# Shaping a minibinder against a BRCT domain

A proline marks the spot where a loop gives way to a helix on our target, the BRCT domain of DNA ligase from Azobacteroides pseudotrichonymphae genomovar. CFP2. The binder is a helical protein of 89 residues. Every structure and binding change here comes from a computational model, not from measurement.

Target sequence: FIDNKLAGKTFIISGIFRKYSRDKYKELIENNGGKNVSSLSAKTDFILSGVNMGPVKLIKAQRFGIKIISEDEFLKMIE

Starting binder: DDELDEEEREAMKGYSEEQKQAALESNKRQALFHFILMIINDIRHGKISRRRGRRLIRRFKRELRRAKNFRELRRVVIKYLRILKRITQ

The predicted pose of the binder on its target:
């Protein structure tokens, strides 16, 4: 069984990462029961942010109160 | 393009030049903050010295300040993440 540590959680991936590719992070999200969504909405749970995340996404995250997490924080969530 | 996805580009078509400049400056601050946190973490784990970390932050900040658009900003970020990856291997 795949661990469901992220079950019911939706993620947007943005920015430039140093540890893994964006595709790998999409895989990690999905393998742990989460969902990678294509558009940010007020219902999005997290932005998984690398350096220099998209400027419009940053503005929307602030407006909607969406939690922004680093790749280190994300990897700790799925340990 | 490679520094902005299509959703970002479409949304920014409605921005004035002042709004685009403010967004650029906001992203520079976010990038600097994120890079500083990476450096602090690498120092804590003994991957780089405090002196080297301070030098990298200073140089990154200087190059960020010079970036005139999102393409240049992305180029600076990629450059410094590659440097950091190489020296912390």

In the starting complex, binder helix 1 lies against the target's Pro55, Val56 and Lys57. Helix 2 follows the target loop around Val51 and Asn52, and helix 4 reaches the target's Ile16. Each design makes substitutions in the best binder so far, the incumbent, and is compared with it.

## 1. D5E and L73N

The D5E/L73N variant is predicted to bind about as strongly as the incumbent, which stays. Glu5 keeps the salt bridge to target Lys57 and also reaches target Ser14 and Arg22. In helix 4, Asn73 largely withdraws from target Asn52, and binder Asn27 loses its hydrogen bonds. Gains and losses may cancel.

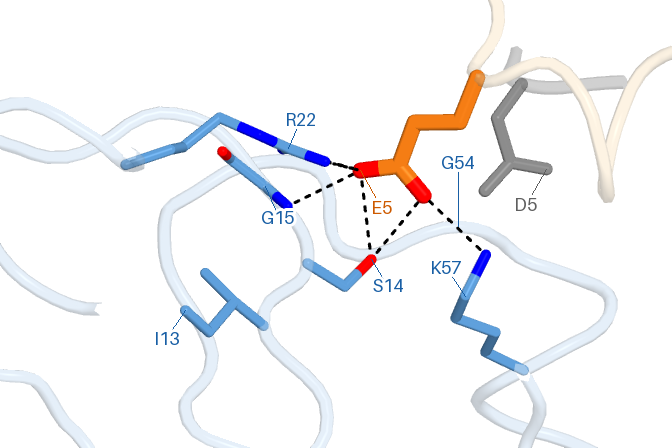
D5E near target Ser14, Arg22 and Lys57, with the old side chain gray, the new one orange and target residues blue. In every panel, a dashed line is a polar contact in that particular model; the description keeps to bonds found in a majority of the models.

## 2. L4T, A31R, F70H and R74T

The binder is changed by L4T, A31R, F70H and R74T, and the prediction is severe impairment. Originally, binder Leu4 and Phe70 rest against target Pro55, while Ala31 and Arg74 only graze the target. The variant cannot be placed reliably, so no single substitution can be blamed.

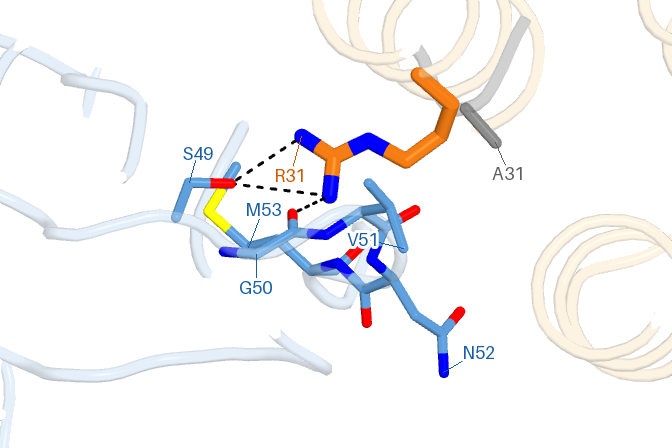
A31R beside target Gly50, Val51 and Asn52.

## 3. S26L and H34R

What S26L with H34R does to predicted binding is improve it, and both are carried forward. In helix 2, Leu26 lies against target Leu58, which serine scarcely reached. Arg34 trades histidine's contact with target Gly50 and Val51 for contact with Ser70 and a hydrogen bond to the Ser49 backbone. Either change could be responsible.

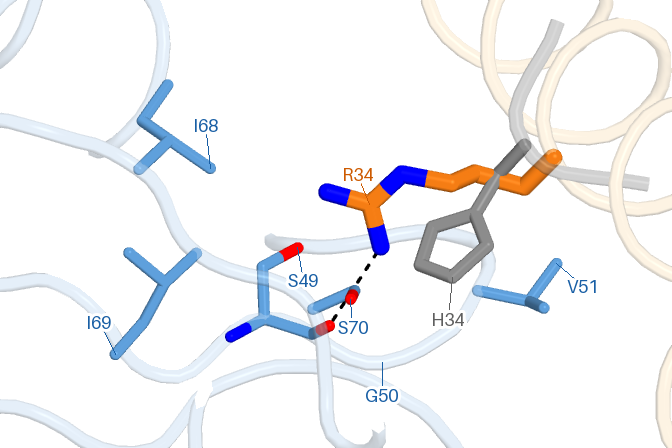
H34R near target Ser49, Gly50, Val51 and Ser70.

## 4. A31W

Versus the incumbent, A31W is predicted to bind far worse. Binder Ala31 just brushes target Val51, and with tryptophan there, no dependable complex emerges. The likely reading is that this side of helix 2 has little room: light contact need not mean an empty pocket.

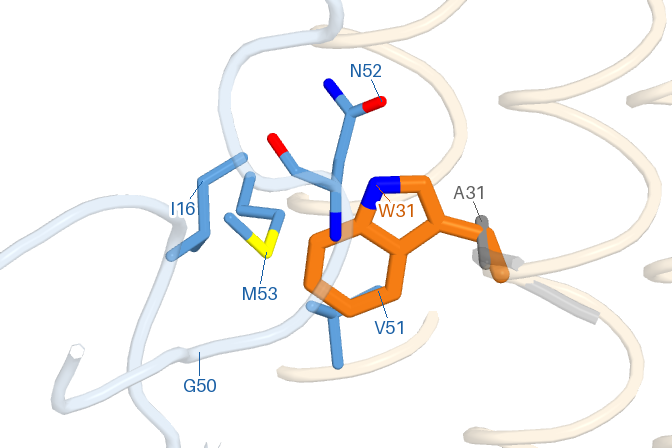
A31W, laid onto the earlier design's pose, beside target Val51 and Asn52.

## 5. Q30I and R34L

In a word, the forecast for Q30I with R34L is worse, and by a wide margin. Ile30 meets target Leu58 as glutamine did. Leu34 touches target Val51 and Ser70 but cannot hydrogen-bond to the Ser49 backbone. Binder Asn27 and Thr88 also lose hydrogen bonds, so nonpolar contact may be a poor exchange here.

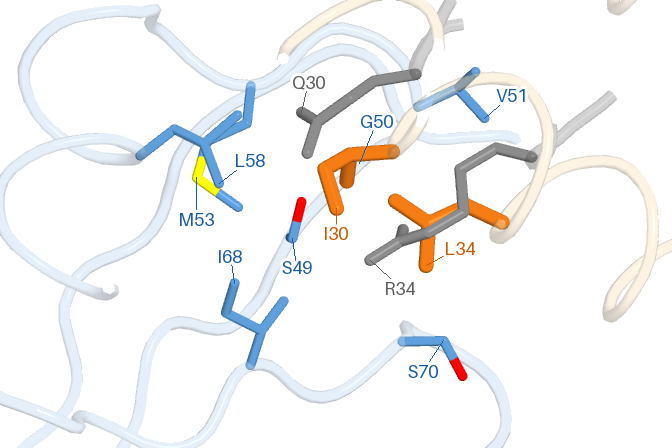
R34L and Q30I near target Ser49, Val51, Leu58 and Ser70.

## 6. E7D and M12V

The E7D/M12V variant is predicted to bind less strongly. Asp7, a methylene shorter than glutamate, loses the salt bridge to target Lys60, while position 12 only skims target Pro55 and Val56 either way. Binder Glu8 and Ala11 also lose contacts with Val56, suggesting a loosened helix 1.

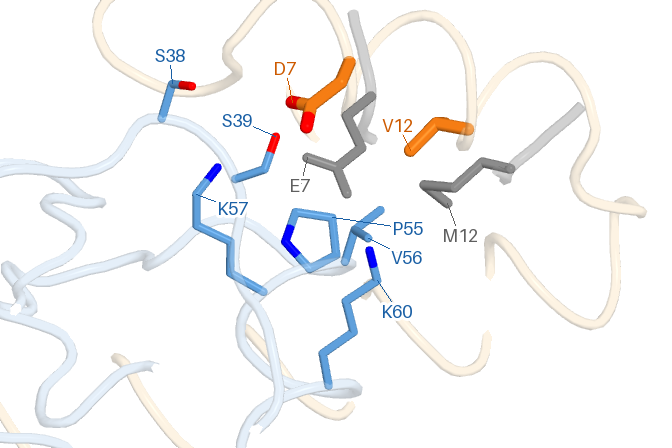
E7D and M12V near target Pro55, Val56 and Lys60.

## 7. E8Y

The binder is changed by E8Y, and a large impairment is predicted. Binder Glu8 forms a salt bridge with target Lys57 and accepts hydrogen bonds from the Val56 and Lys57 backbone. A carboxylate suits the exposed amides at a helix's start. Tyrosine is bulky and uncharged, and the variant finds no convincing placement.

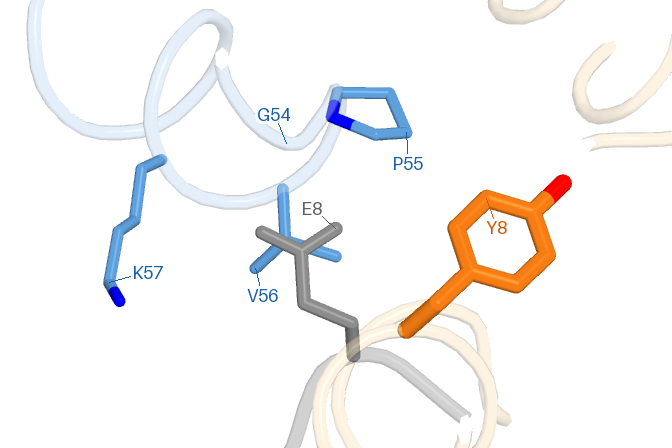
E8Y beside target Gly54, Pro55, Val56 and Lys57.

## 8. A31S

A31S improves modelled binding and joins the incumbent. Serine's hydroxyl adds a hydrogen bond to the backbone of target Asn52, and neighbouring binder Gln30 gains hydrogen bonds to target Ser49 and Gly50. Set beside tryptophan, this suggests that position 31 wants something small and polar.

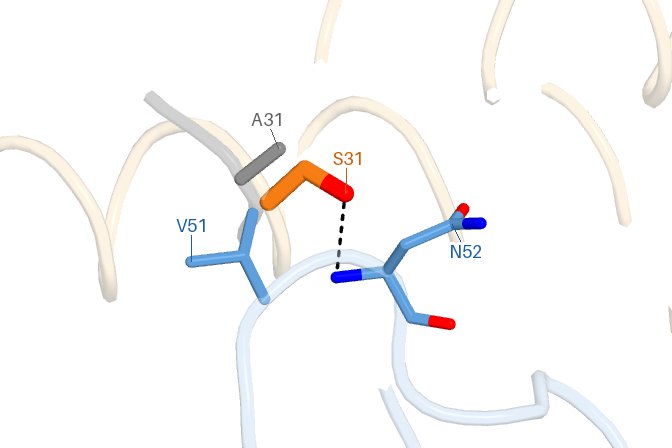
A31S beside target Val51 and Asn52.

## 9. Q30D

Versus the incumbent, Q30D is expected to bind about equally well, and it is not kept. Binder Gln30 hydrogen-bonds to target Ser49 and the backbone of Gly50, Asn52 and Met53. Aspartate retains only the contact with target Leu58. The contacts do not explain why this costs so little.

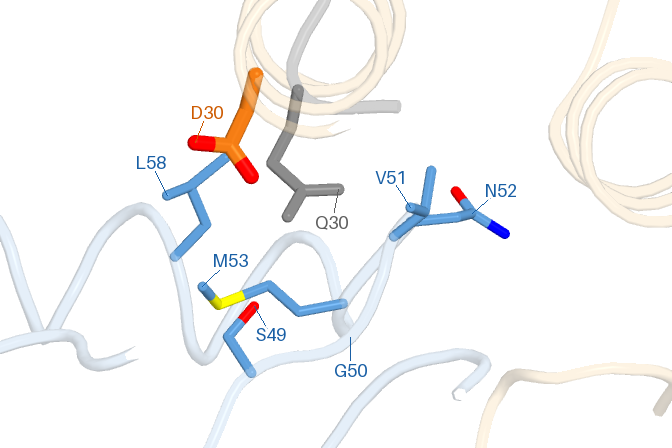
Q30D near target Ser49, Gly50, Asn52, Met53 and Leu58.

## 10. E7K

Summed up in a word, the prediction for E7K is worse. Binder Glu7 pairs with target Lys57 and Lys60. Lysine gives up these salt bridges for a hydrogen bond to the target's Ser38 backbone. Considering Asp7 as well, the position seems to need both negative charge and reach.

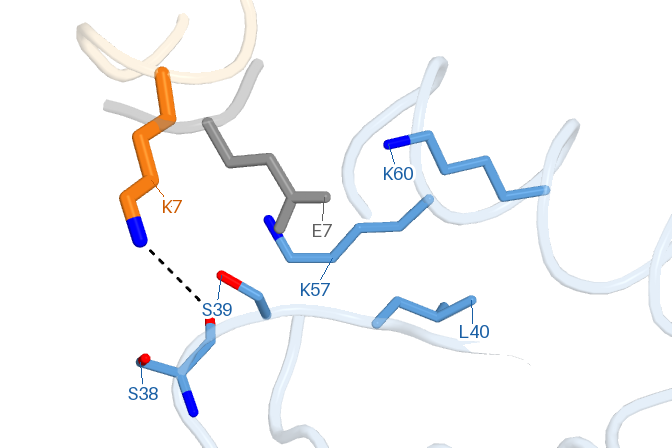
E7K near target Ser38, Lys57 and Lys60.

## 11. L4F, D5E, F35Y and M38Y

The variant with L4F, D5E, F35Y and M38Y is expected to bind about as strongly, so the incumbent stays. Binder positions 4 and 35 remain marginal to the interface. Glu5 adds a salt bridge to target Arg22. Tyr38 preserves methionine's contacts with target Arg18 and Val51 and hydrogen-bonds to Glu71. Extra contacts need not bring a net gain.

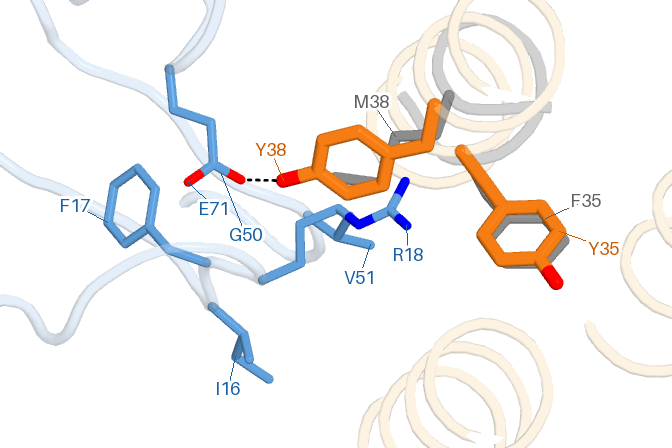
M38Y and F35Y near target Arg18, Val51 and Glu71.

## 12. D1L and E8K

The binder is changed by D1L and E8K, and the computed result is severe impairment. Position 1 makes no lasting target contact either way. Lys8 abandons glutamate's bonds to target Val56 and Lys57 for the Asn52 backbone, and binder Asp5 loses its salt bridge. Charge reversal beside target Lys57 is the likelier cause.

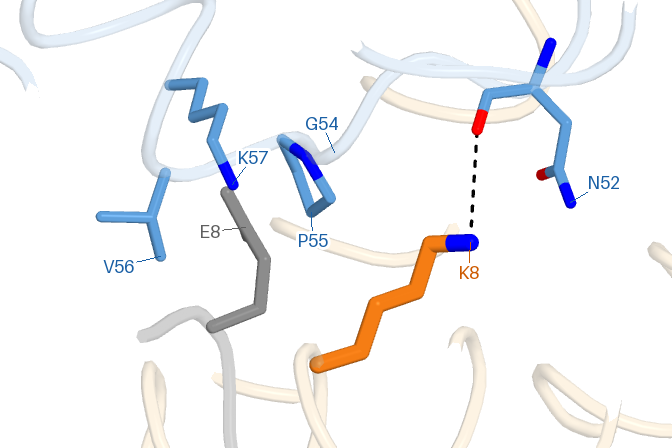
E8K near target Asn52, Pro55, Val56 and Lys57.

## 13. M38L

What M38L does to predicted binding is essentially nothing, and methionine stays. Leucine still leans on target Arg18 but no longer reaches Val51, a contact that appears dispensable at this position.

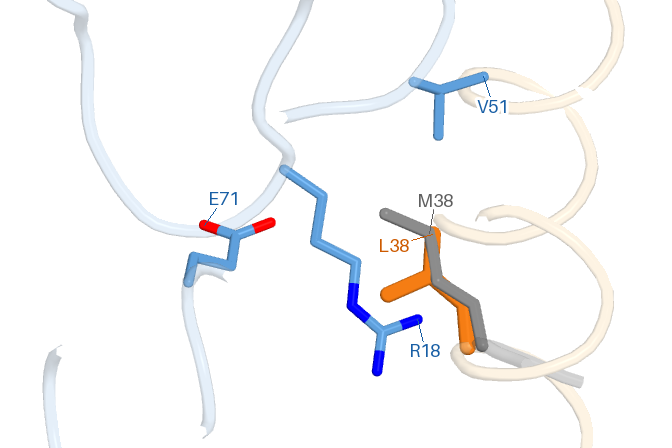
M38L near target Arg18, Val51 and Glu71.

## 14. R34Y, F70Y, L73Q and R74Q

Versus the incumbent, the combination of R34Y, F70Y, L73Q and R74Q is predicted to bind worse. Tyr34 extends arginine's contacts to target Ser49 and Gly50. Binder Tyr70 and Gln73 gain hydrogen bonds to target Asn52, while Gln74 stays peripheral. However, binder Ala23 and Leu26 lose touch with target Pro55 and Ile59, respectively, so helix 2 may sit less well.

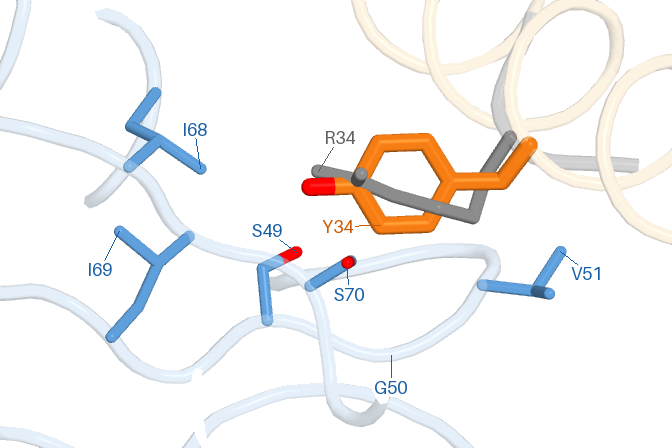
R34Y near target Ser49, Gly50, Val51 and Ser70.

## 15. M38Q and L81E

The one-word forecast for M38Q with L81E is worse, and greatly so. Both new side chains bond to target Arg18, but Gln38 loses target Val51 and Glu81, in helix 4, loses target Ile16. Putting polar groups, especially a charge, against this hydrophobic patch plausibly costs more than the bonds repay.

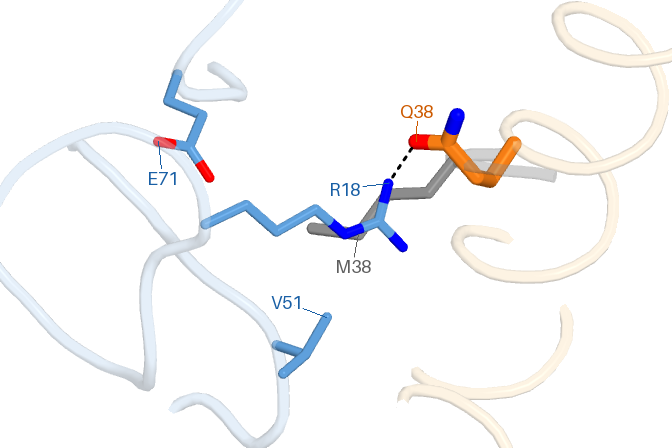
M38Q near target Arg18, Val51 and Glu71.

## 16. I78D

The I78D variant is predicted to bind about as strongly and is set aside. Aspartate nearly loses isoleucine's contact with target Ile16, and binder Val77 loses its own. Position 78 may lie at the patch's rim, where a charge can face water.

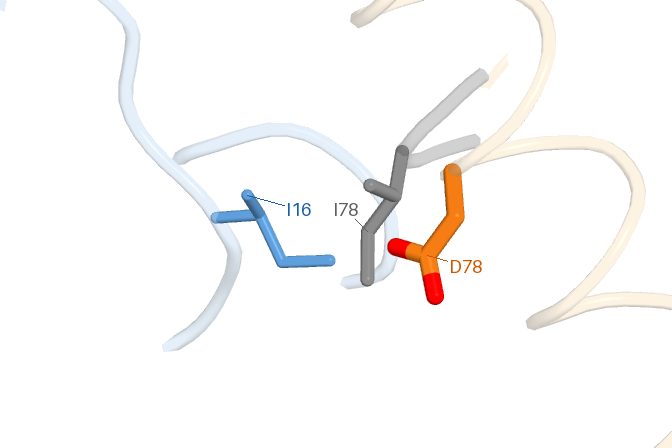
I78D beside target Ile16.

## 17. N27Q

The binder is changed by N27Q, and the predicted enhancement makes this the incumbent. Gln27, in helix 2, keeps asparagine's hydrogen bond to target Asn52 and its contact with Pro55. The extra methylene apparently lets the amide reach the target's Asn52 and Met53 backbone too.

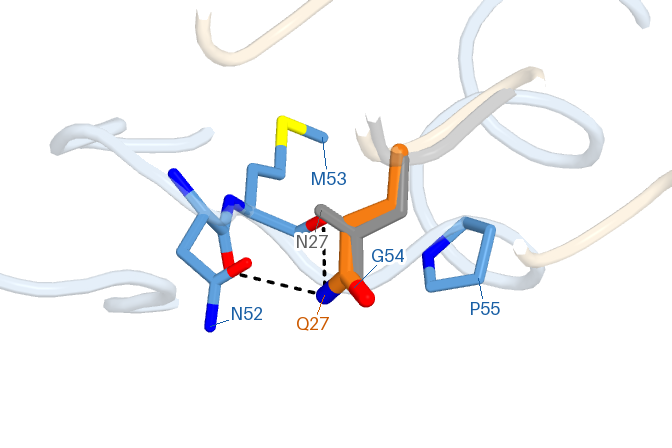
N27Q beside target Asn52, Met53 and Pro55.

## 18. Q30D, M38I, N41R and K85R

Together, Q30D, M38I, N41R and K85R improve modelled binding, and all are kept. Arg41 forms a salt bridge with target Asp72, which asparagine hardly approached, and Arg85 edges toward target Arg18. Asp30 again sheds glutamine's hydrogen bonds, while Ile38 holds target Arg18 but releases Val51. Since Q30D alone was neutral, the salt bridge is an attractive explanation, though no variant isolates it.

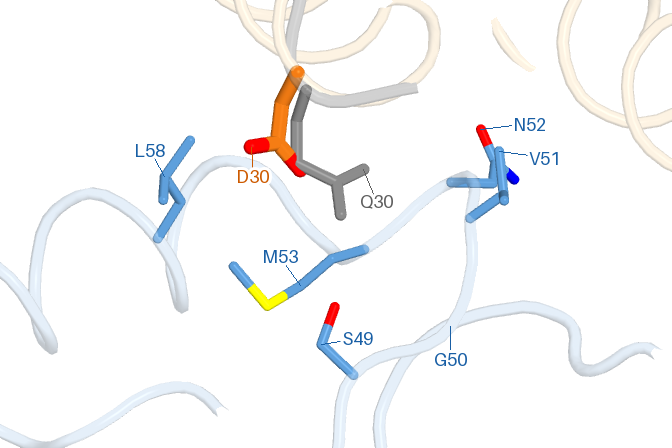
Q30D near target Ser49, Asn52, Met53 and Leu58.

## 19. E8D

Versus the incumbent, E8D is expected to bind about equally well, and glutamate stays. Aspartate preserves the backbone hydrogen bonds to target Val56 and Lys57 and the Lys57 salt bridge. At binder position 8, the carboxylate seems to matter more than length.

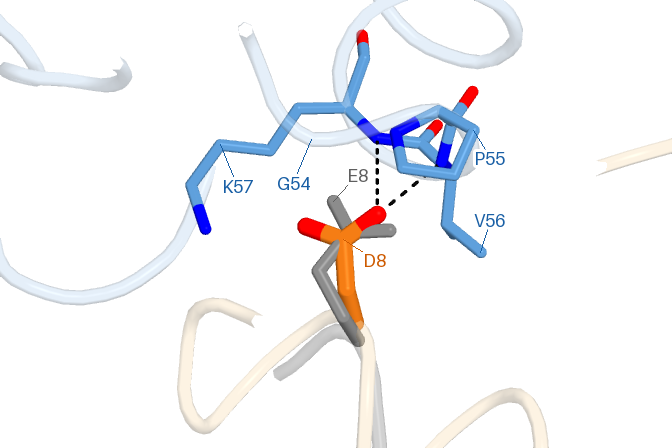
E8D beside target Gly54, Pro55, Val56 and Lys57.

## The resulting binder

Design 18 is the best overall, carrying S26L, N27Q, Q30D, A31S, H34R, M38I, N41R and K85R. Its interface is confidently modelled, and it is predicted to bind far better than the start.

Final binder: DDELDEEEREAMKGYSEEQKQAALELQKRDSLFRFILIIIRDIRHGKISRRRGRRLIRRFKRELRRAKNFRELRRVVIKYLRILRRITQ

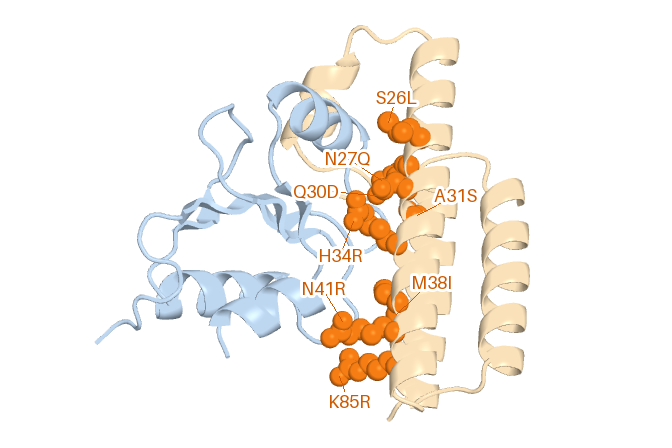
The whole final complex, with the target pale blue, the binder pale orange and side chains that differ from the start as orange spheres.

## What this target wants

The predictions favor acidic side chains on binder helix 1: glutamate or aspartate at position 8 for the target's Val56–Lys57 backbone, and glutamate at 7 for target Lys57 and Lys60. Along the target's Asn52 loop, they favor well-sized hydrogen-bonding groups, namely glutamine at binder position 27 and serine at 31.

With less certainty, because the substitutions came in groups, they favor binder Leu26 against target Leu58, Arg34 toward target Ser49, Arg41 opposite target Asp72, and a hydrophobic residue at 81 over target Ile16 and Val51. Binder positions 30, 38 and 78 tolerate some variation.

The predictions argue against lysine at binder positions 7 or 8, an aromatic ring at 8, and bulk at 31. They also caution against trading hydrophobic cover for polar bonds at 38 and 81 together.